Design review of an antibody Fv against Cmr5

The target was Cmr5 from Halanaerobiales, a small subunit of type III-B CRISPR complexes.

Target sequence: MENKNVSLQISAYSYKCITEISDKKYKAKYKTIAKKLGQMILKNGLIQTLVFLHSKNKDEHKQLIKHLVKWWEKTSRLDGSLVTKEIDYEDEEMSTANQKALEKVTQLSSKNYKLYTKESLKLSIWLARLADGMIADEE

Starting Fv: VH: EVQLEESGPELVKPGASVKISCKASGYDLSDYPINWLRQKPGQGLEWIGWVVGEFDEYNEKFKDKATLTADTSSSIVYMHLSSLTSDDNAVYFCTRQDDTGTLEYWGEGTLLTVSS VL: DILMTQTPLSLPVSLGDQASISCRSSQSLLIYNDLTFLEWYLQKPGQSPTLLIYKLSIRYSGVPDRFSGSGSGTDFTLKISRVEAEDLGVYYCFQGFQEPYTFGAGTKLEVK

Predicted complex (target, then binder):
């Protein structure tokens, strides 16, 4: 009587993420950074990407980190508890929760780090696609 | 001026392995995944998997058949196919997946013939 | 897995005719009201496939305006308003929406 095999589609999750920010003043800035996320991860790695986003710490950066962390928690392709077990975005400031997540990512085994990085790349592609299609550019 | 240049045709014996290459030019190989597809004679296209940098993903159907690697310094992607049989007779394409998720640039295909 | 079913498998036409190719997905490819991640590719004999249409209805750069894509969440159509000799080949619908990525079986557009 195990876990039900409930597979959350990355596209559905990404749609929810973009909808959440679509009425925010920072939506165009989120779109800009979301479209760069994949290349940042590929060129600099997941940890350095998270450090950069966290160091900037504006609303768009904080929300993007949260979207990554919540994906790690929800996807059936990861053991998200390695990072998210003691993190609760409902009870904590977003910056504090994001800092805890970054610290946990630095503690992942080499094997798990690679899996988290792959999932983050896959999410970045979908966030870019949906941001491009759903968020107008700032002019 | 993005180009993908695949290695030439391969003729191999059953049970052998083969390594097909795809050389990328006009962009940084680490920026976009390379996907591999198979097209058996007279049939449609099947997705095998993708690779970018150290990361790869496979169609479950091919996980025990294909291994994808990238050599970013030489700008070459490789597909290793093992334990070949006549069922592996096909043309194999590499194609670059861009930011929109589309398969915009294609290699010319590598014909693999497995014969006794 | 998302199954992509194309009809017809063979479509003989006279040059200058309108052609219409159908594709049906086993799951919706619609994300938002007007965002549908469906693509069309043309493969000419002895060549690699080339991108024609993405996001349901957007023509790729350099694709003539006689090609148009349309549809709903699971039912899609590629139309060619005036078939030219250079349009002959096999047309594939494709979803890169959910892994494993899948193609339709193809529709061969050929001269009657």

The site was a mostly helical surface, where target K43, K114, K118, K122 and R129 lay among nonpolar and aromatic residues such as Y15, L42, L121, W126, L130 and M134. The heavy chain faced L42, K43 and the stretch from K114 to K122, while the light chain covered Q9 to Y15 and W126 to M134. Numbering runs sequentially along each chain, without a standard antibody scheme.

Every structure and binding effect described here was predicted by computation, not measured. Each trial was built on, and compared with, the working design, meaning the best one up to that point.

Trial 1. Heavy V52K, in CDR-H2, was predicted to weaken binding greatly. The valine had rested against target L42, and the lysine variant gave no reliable pose. A long, charged side chain was probably a poor substitute in a small nonpolar contact, especially near a lysine-rich helix. The starting Fv remained the working design.

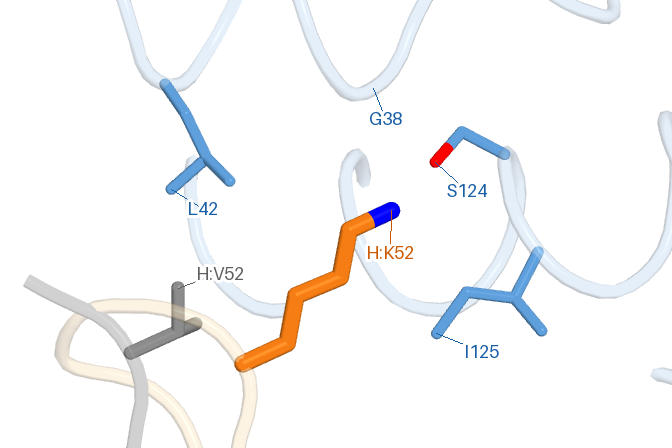
Heavy V52K near target G38, L42, S124 and I125, with the old side chain gray, the new one orange and target residues blue. The close-ups each come from a single predicted structure, whose polar contacts are dashed; the text follows the consensus of the predictions, so the two can differ.

Trial 2. With light I31Y, in CDR-L1, computed binding went down. The isoleucine had lain against target S11, Y15 and L130. Tyrosine kept those contacts and added hydrogen bonding to the backbone of target S11 and A12, so the contacts alone did not explain the loss. The ring may have been too bulky to sit comfortably there, and the isoleucine was retained.

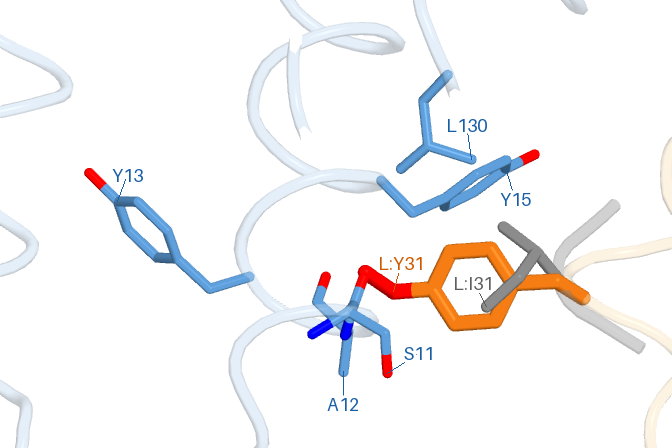
Light I31Y with target S11, A12, Y13, Y15 and L130.

Trial 3. The combination of light F37R in CDR-L1 and light G96I in CDR-L3 scored far below the working design. Light F37 had nestled against target W126, R129 and L130, and the backbone of light G96 had hydrogen-bonded to R129. The variant could not be placed with confidence. Arginine may have been repelled by target R129, or the branched isoleucine may have distorted its loop, but the effects could not be separated. Both mutations were dropped.

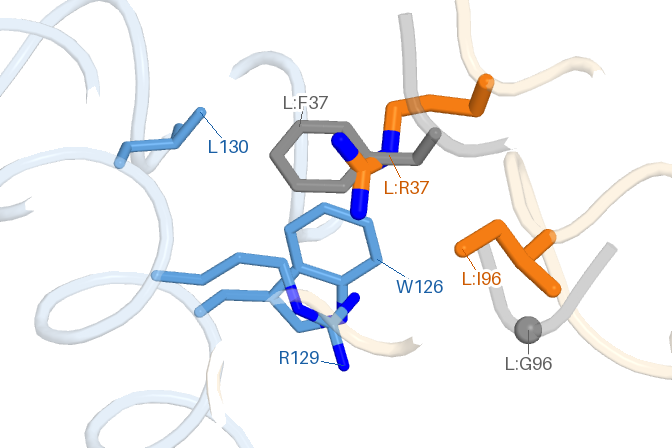
Light F37R and G96I with target W126, R129 and L130.

Trial 4. Heavy W50Y, in CDR-H2, left computed binding about the same. Tryptophan had only grazed target K122, and tyrosine made similarly faint contact with K122 and I125. Either ring seemed acceptable at a position so loosely engaged, and the working design kept its tryptophan.

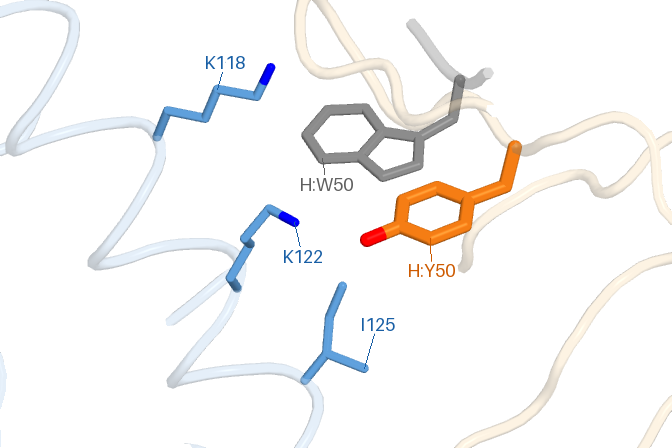
Heavy W50Y with target K118, K122 and I125.

Trial 5. The modelled interaction got much weaker with heavy F55D, in CDR-H2. The phenylalanine had been bedded against target K114, T117, K118 and L121, whereas the aspartate variant had no dependable pose. Although an acid might seem a natural partner for lysines, their side chains are largely hydrocarbon. The ring probably covered those stems and L121 in a way that a short carboxylate could not, and it stayed.

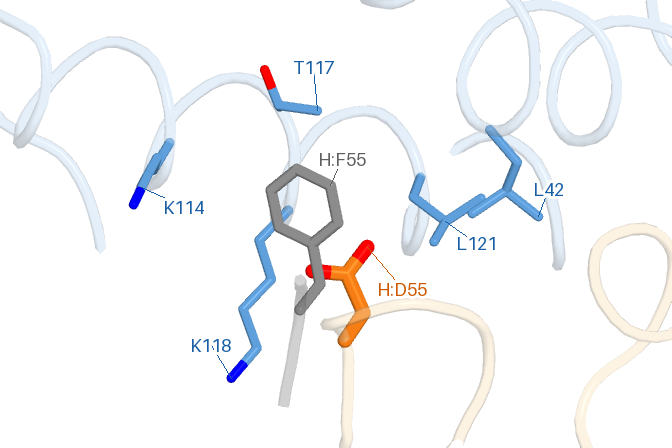
Heavy F55D with target L42, K114, T117, K118 and L121.

Trial 6. Light I31W was predicted to diminish binding. The isoleucine's contacts with target S11, Y15 and L130 gave way to a pose too uncertain to interpret. Taken with the tyrosine result, this suggested that the space suited a compact aliphatic side chain better than a large aromatic one. The mutation was discarded.

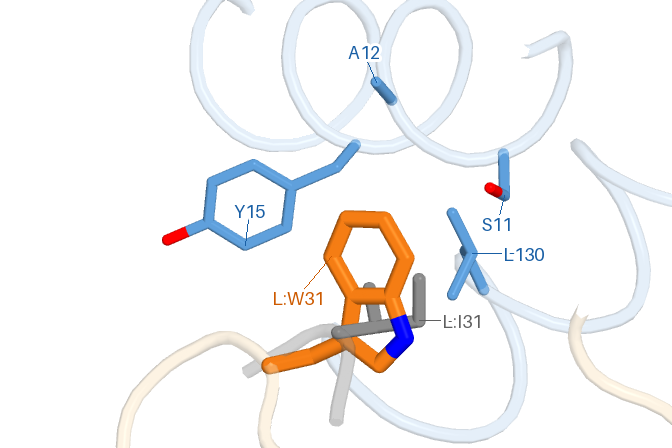
Light I31W with target S11, A12, Y15 and L130.

Trial 7. Light E99F, in CDR-L3, scored below the working design. The glutamate had only brushed target K122, and no trustworthy pose emerged with phenylalanine. So faint a contact explained little, although a negative charge near that lysine may have helped even without close pairing. The glutamate was kept.

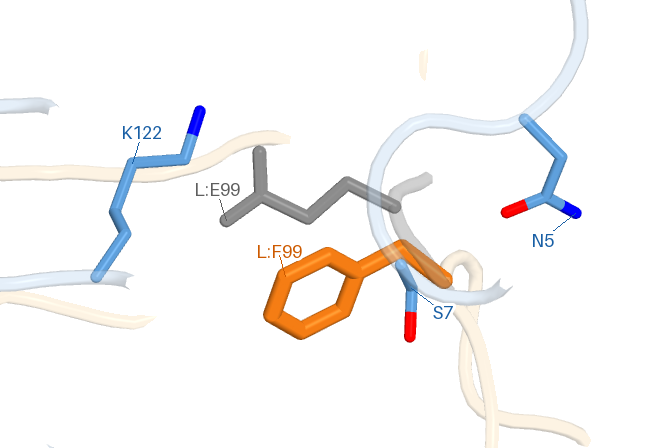
Light E99F with target N5, S7 and K122.

Trial 8. Computed binding was essentially unchanged by light L35V, in CDR-L1. Leucine had reached target G133 and M134, while the shorter valine made no consistent contact. Heavy V52 also lost touch with target L42, and the salt bridge from light K55 to target D132 disappeared. The contacts did not explain why these losses came without a clear cost. Valine was not adopted.

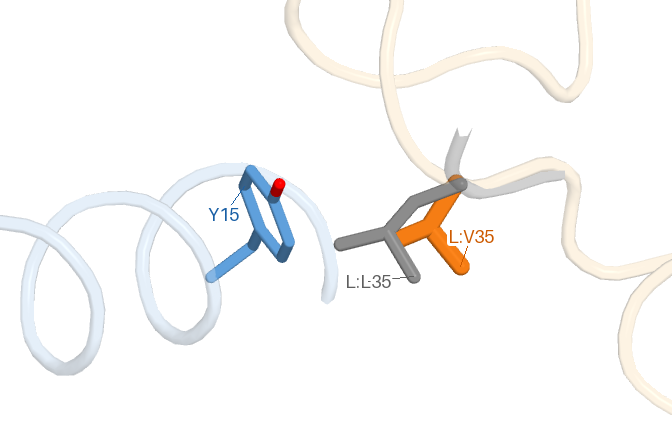
Light L35V near target Y15, with the old binder laid onto the new pose.

Trial 9. Light Y32A, in CDR-L1, was predicted to strengthen binding. Tyrosine had leaned on target Y15 and M134, and alanine touched only Y15. Since the gain came with less contact, the large ring may have been crowding the loop against the target, with a methyl group allowing an easier fit. This variant became the working design.

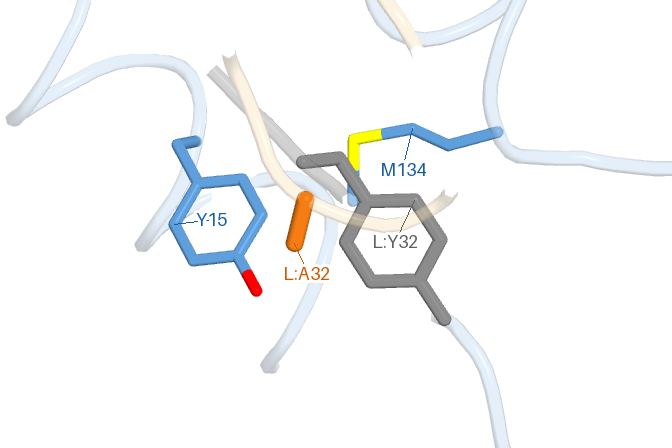
Light Y32A with target Y15 and M134.

Trial 10. Computed binding went up with heavy D31L, in CDR-H1. The aspartate had formed a salt bridge with target K43, whereas leucine settled against Q39. Heavy D28 lost its own bridge to K43, but heavy Y32 gained a hydrogen bond to target Q39, heavy E54 came against target K114, and light Q98 reached target N5. Exposed salt bridges often contribute little because water competes for the charges, and the rearranged contacts apparently outweighed them. The leucine was carried forward.

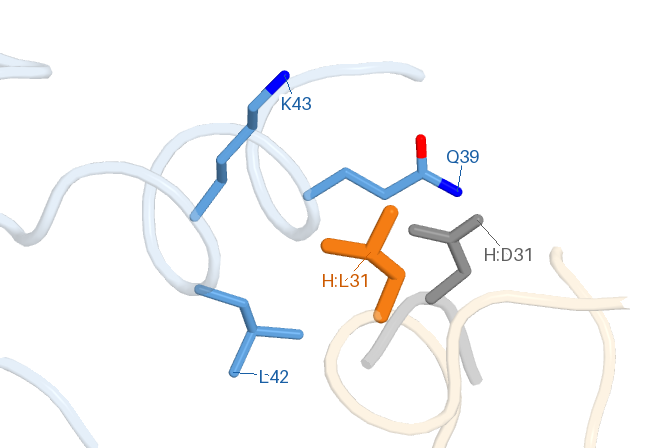
Heavy D31L with target Q39, L42 and K43.

Trial 11. Heavy E54D, in CDR-H2, scored about level with the working design. Glutamate had lain alongside target K114, and the aspartate variant made a backbone hydrogen bond to the same residue. Both kept a negative charge near the lysine, which may be why length mattered little. The glutamate remained.

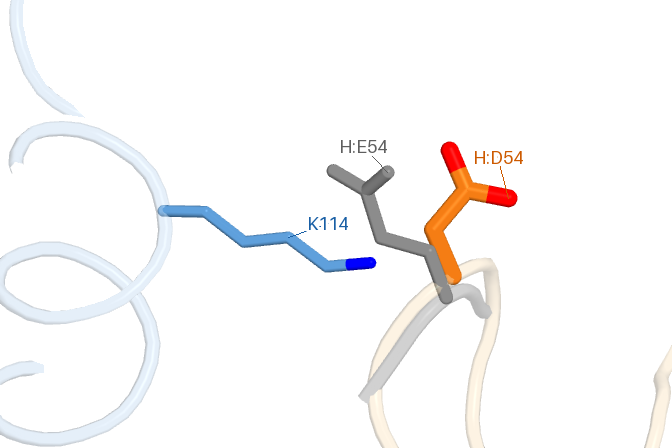
Heavy E54D with target K114.

Trial 12. Light G96N, in CDR-L3, was predicted to boost binding. Asparagine preserved the glycine's backbone hydrogen bond to target R129 and added side-chain hydrogen bonding to it. An amide oxygen is a good acceptor for arginine, and this plausibly outweighed the contacts lost between light F97 and target W126 and between light Q98 and target N5. Position 96 evidently did not require glycine, and the mutation joined the working design.

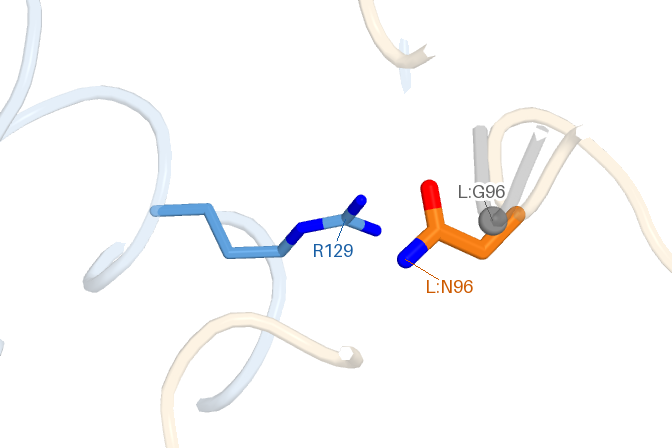
Light G96N with target R129.

Trial 13. When light N33P in CDR-L1 and light F97V in CDR-L3 were made together, the modelled interaction got stronger. The asparagine had made no lasting contact, but proline rested on target Y15. At light position 97, phenylalanine had touched target S11, and valine met W126 instead. Meanwhile, light I31 came away from target Y15, and heavy E57 no longer lay against target K118. Proline stacks well on aromatic rings and can stiffen a loop, and valine may have fitted more easily beside the tryptophan, but neither was tried alone. Both were carried forward.

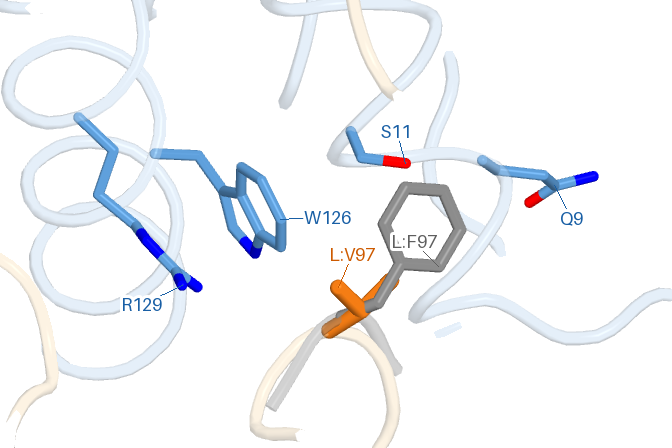
Light F97V with target Q9, S11, W126 and R129.

Trial 14. Heavy D99F, in CDR-H3, made no appreciable difference to computed binding. Aspartate had skimmed target I125 and A128. Phenylalanine extended toward K35 and R129 as well, but all of its contacts stayed marginal, and light E99 lost a backbone hydrogen bond to target S7. The ring apparently found no snug seat, and it was not kept.

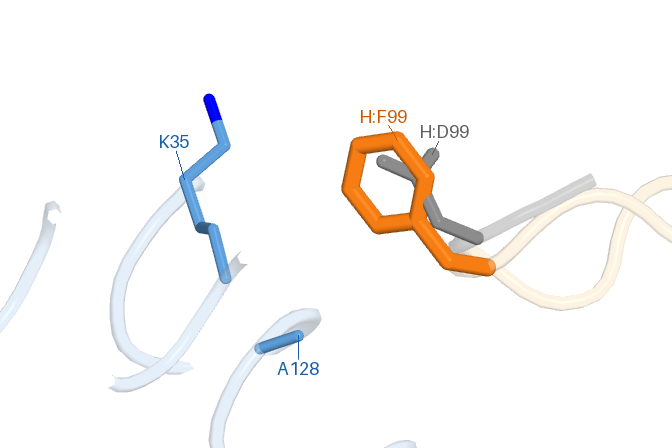
Heavy D99F with target K35 and A128.

The best design overall came from trial 13 and carried heavy D31L with light Y32A, N33P, G96N and F97V. It scored far above the starting Fv, and its interface was modelled with confidence.

Final Fv: VH: EVQLEESGPELVKPGASVKISCKASGYDLSLYPINWLRQKPGQGLEWIGWVVGEFDEYNEKFKDKATLTADTSSSIVYMHLSSLTSDDNAVYFCTRQDDTGTLEYWGEGTLLTVSS VL: DILMTQTPLSLPVSLGDQASISCRSSQSLLIAPDLTFLEWYLQKPGQSPTLLIYKLSIRYSGVPDRFSGSGSGTDFTLKISRVEAEDLGVYYCFQNVQEPYTFGAGTKLEVK

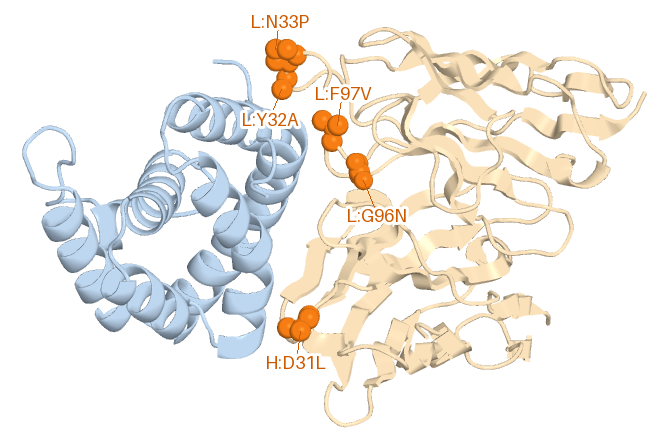
The whole final complex, with the target pale blue, the binder pale orange and the side chains that differ from the start shown as orange spheres.

On the heavy chain, the predictions favored nonpolar contact with charged partners nearby. Heavy F55 covered target K114, T117, K118 and L121, and heavy V52 met target L42. Beside them, heavy E57 formed salt bridges with target K118 and K122, and heavy E54 lay against K114, where aspartate served about as well. At heavy position 31, leucine against target Q39 was preferred to aspartate paired with K43.

On the light chain, the predictions favored compact side chains around the target's aromatic residues. Light A32 and P33 sat at target Y15, with the alanine also reaching M134 in the final model, while light I31 and V97 met target W126. The proline and valine were supported only as a pair. Target R129 was held by the ring of light F37 and by hydrogen bonds from light N96, and light E99 paired with target K122.

The predictions argued against lysine at heavy 52, aspartate at heavy 55, large rings at light 31 and 32, phenylalanine at light 99, and the combination of light F37R and G96I. The substitutions tried at heavy 50, heavy 99 and light 35 made little difference. Overall, the models favored a close fit at Y15 and W126, nonpolar cover over L42 and L121, and a hydrogen-bond acceptor at R129 over added bulk or a charge match for every target lysine.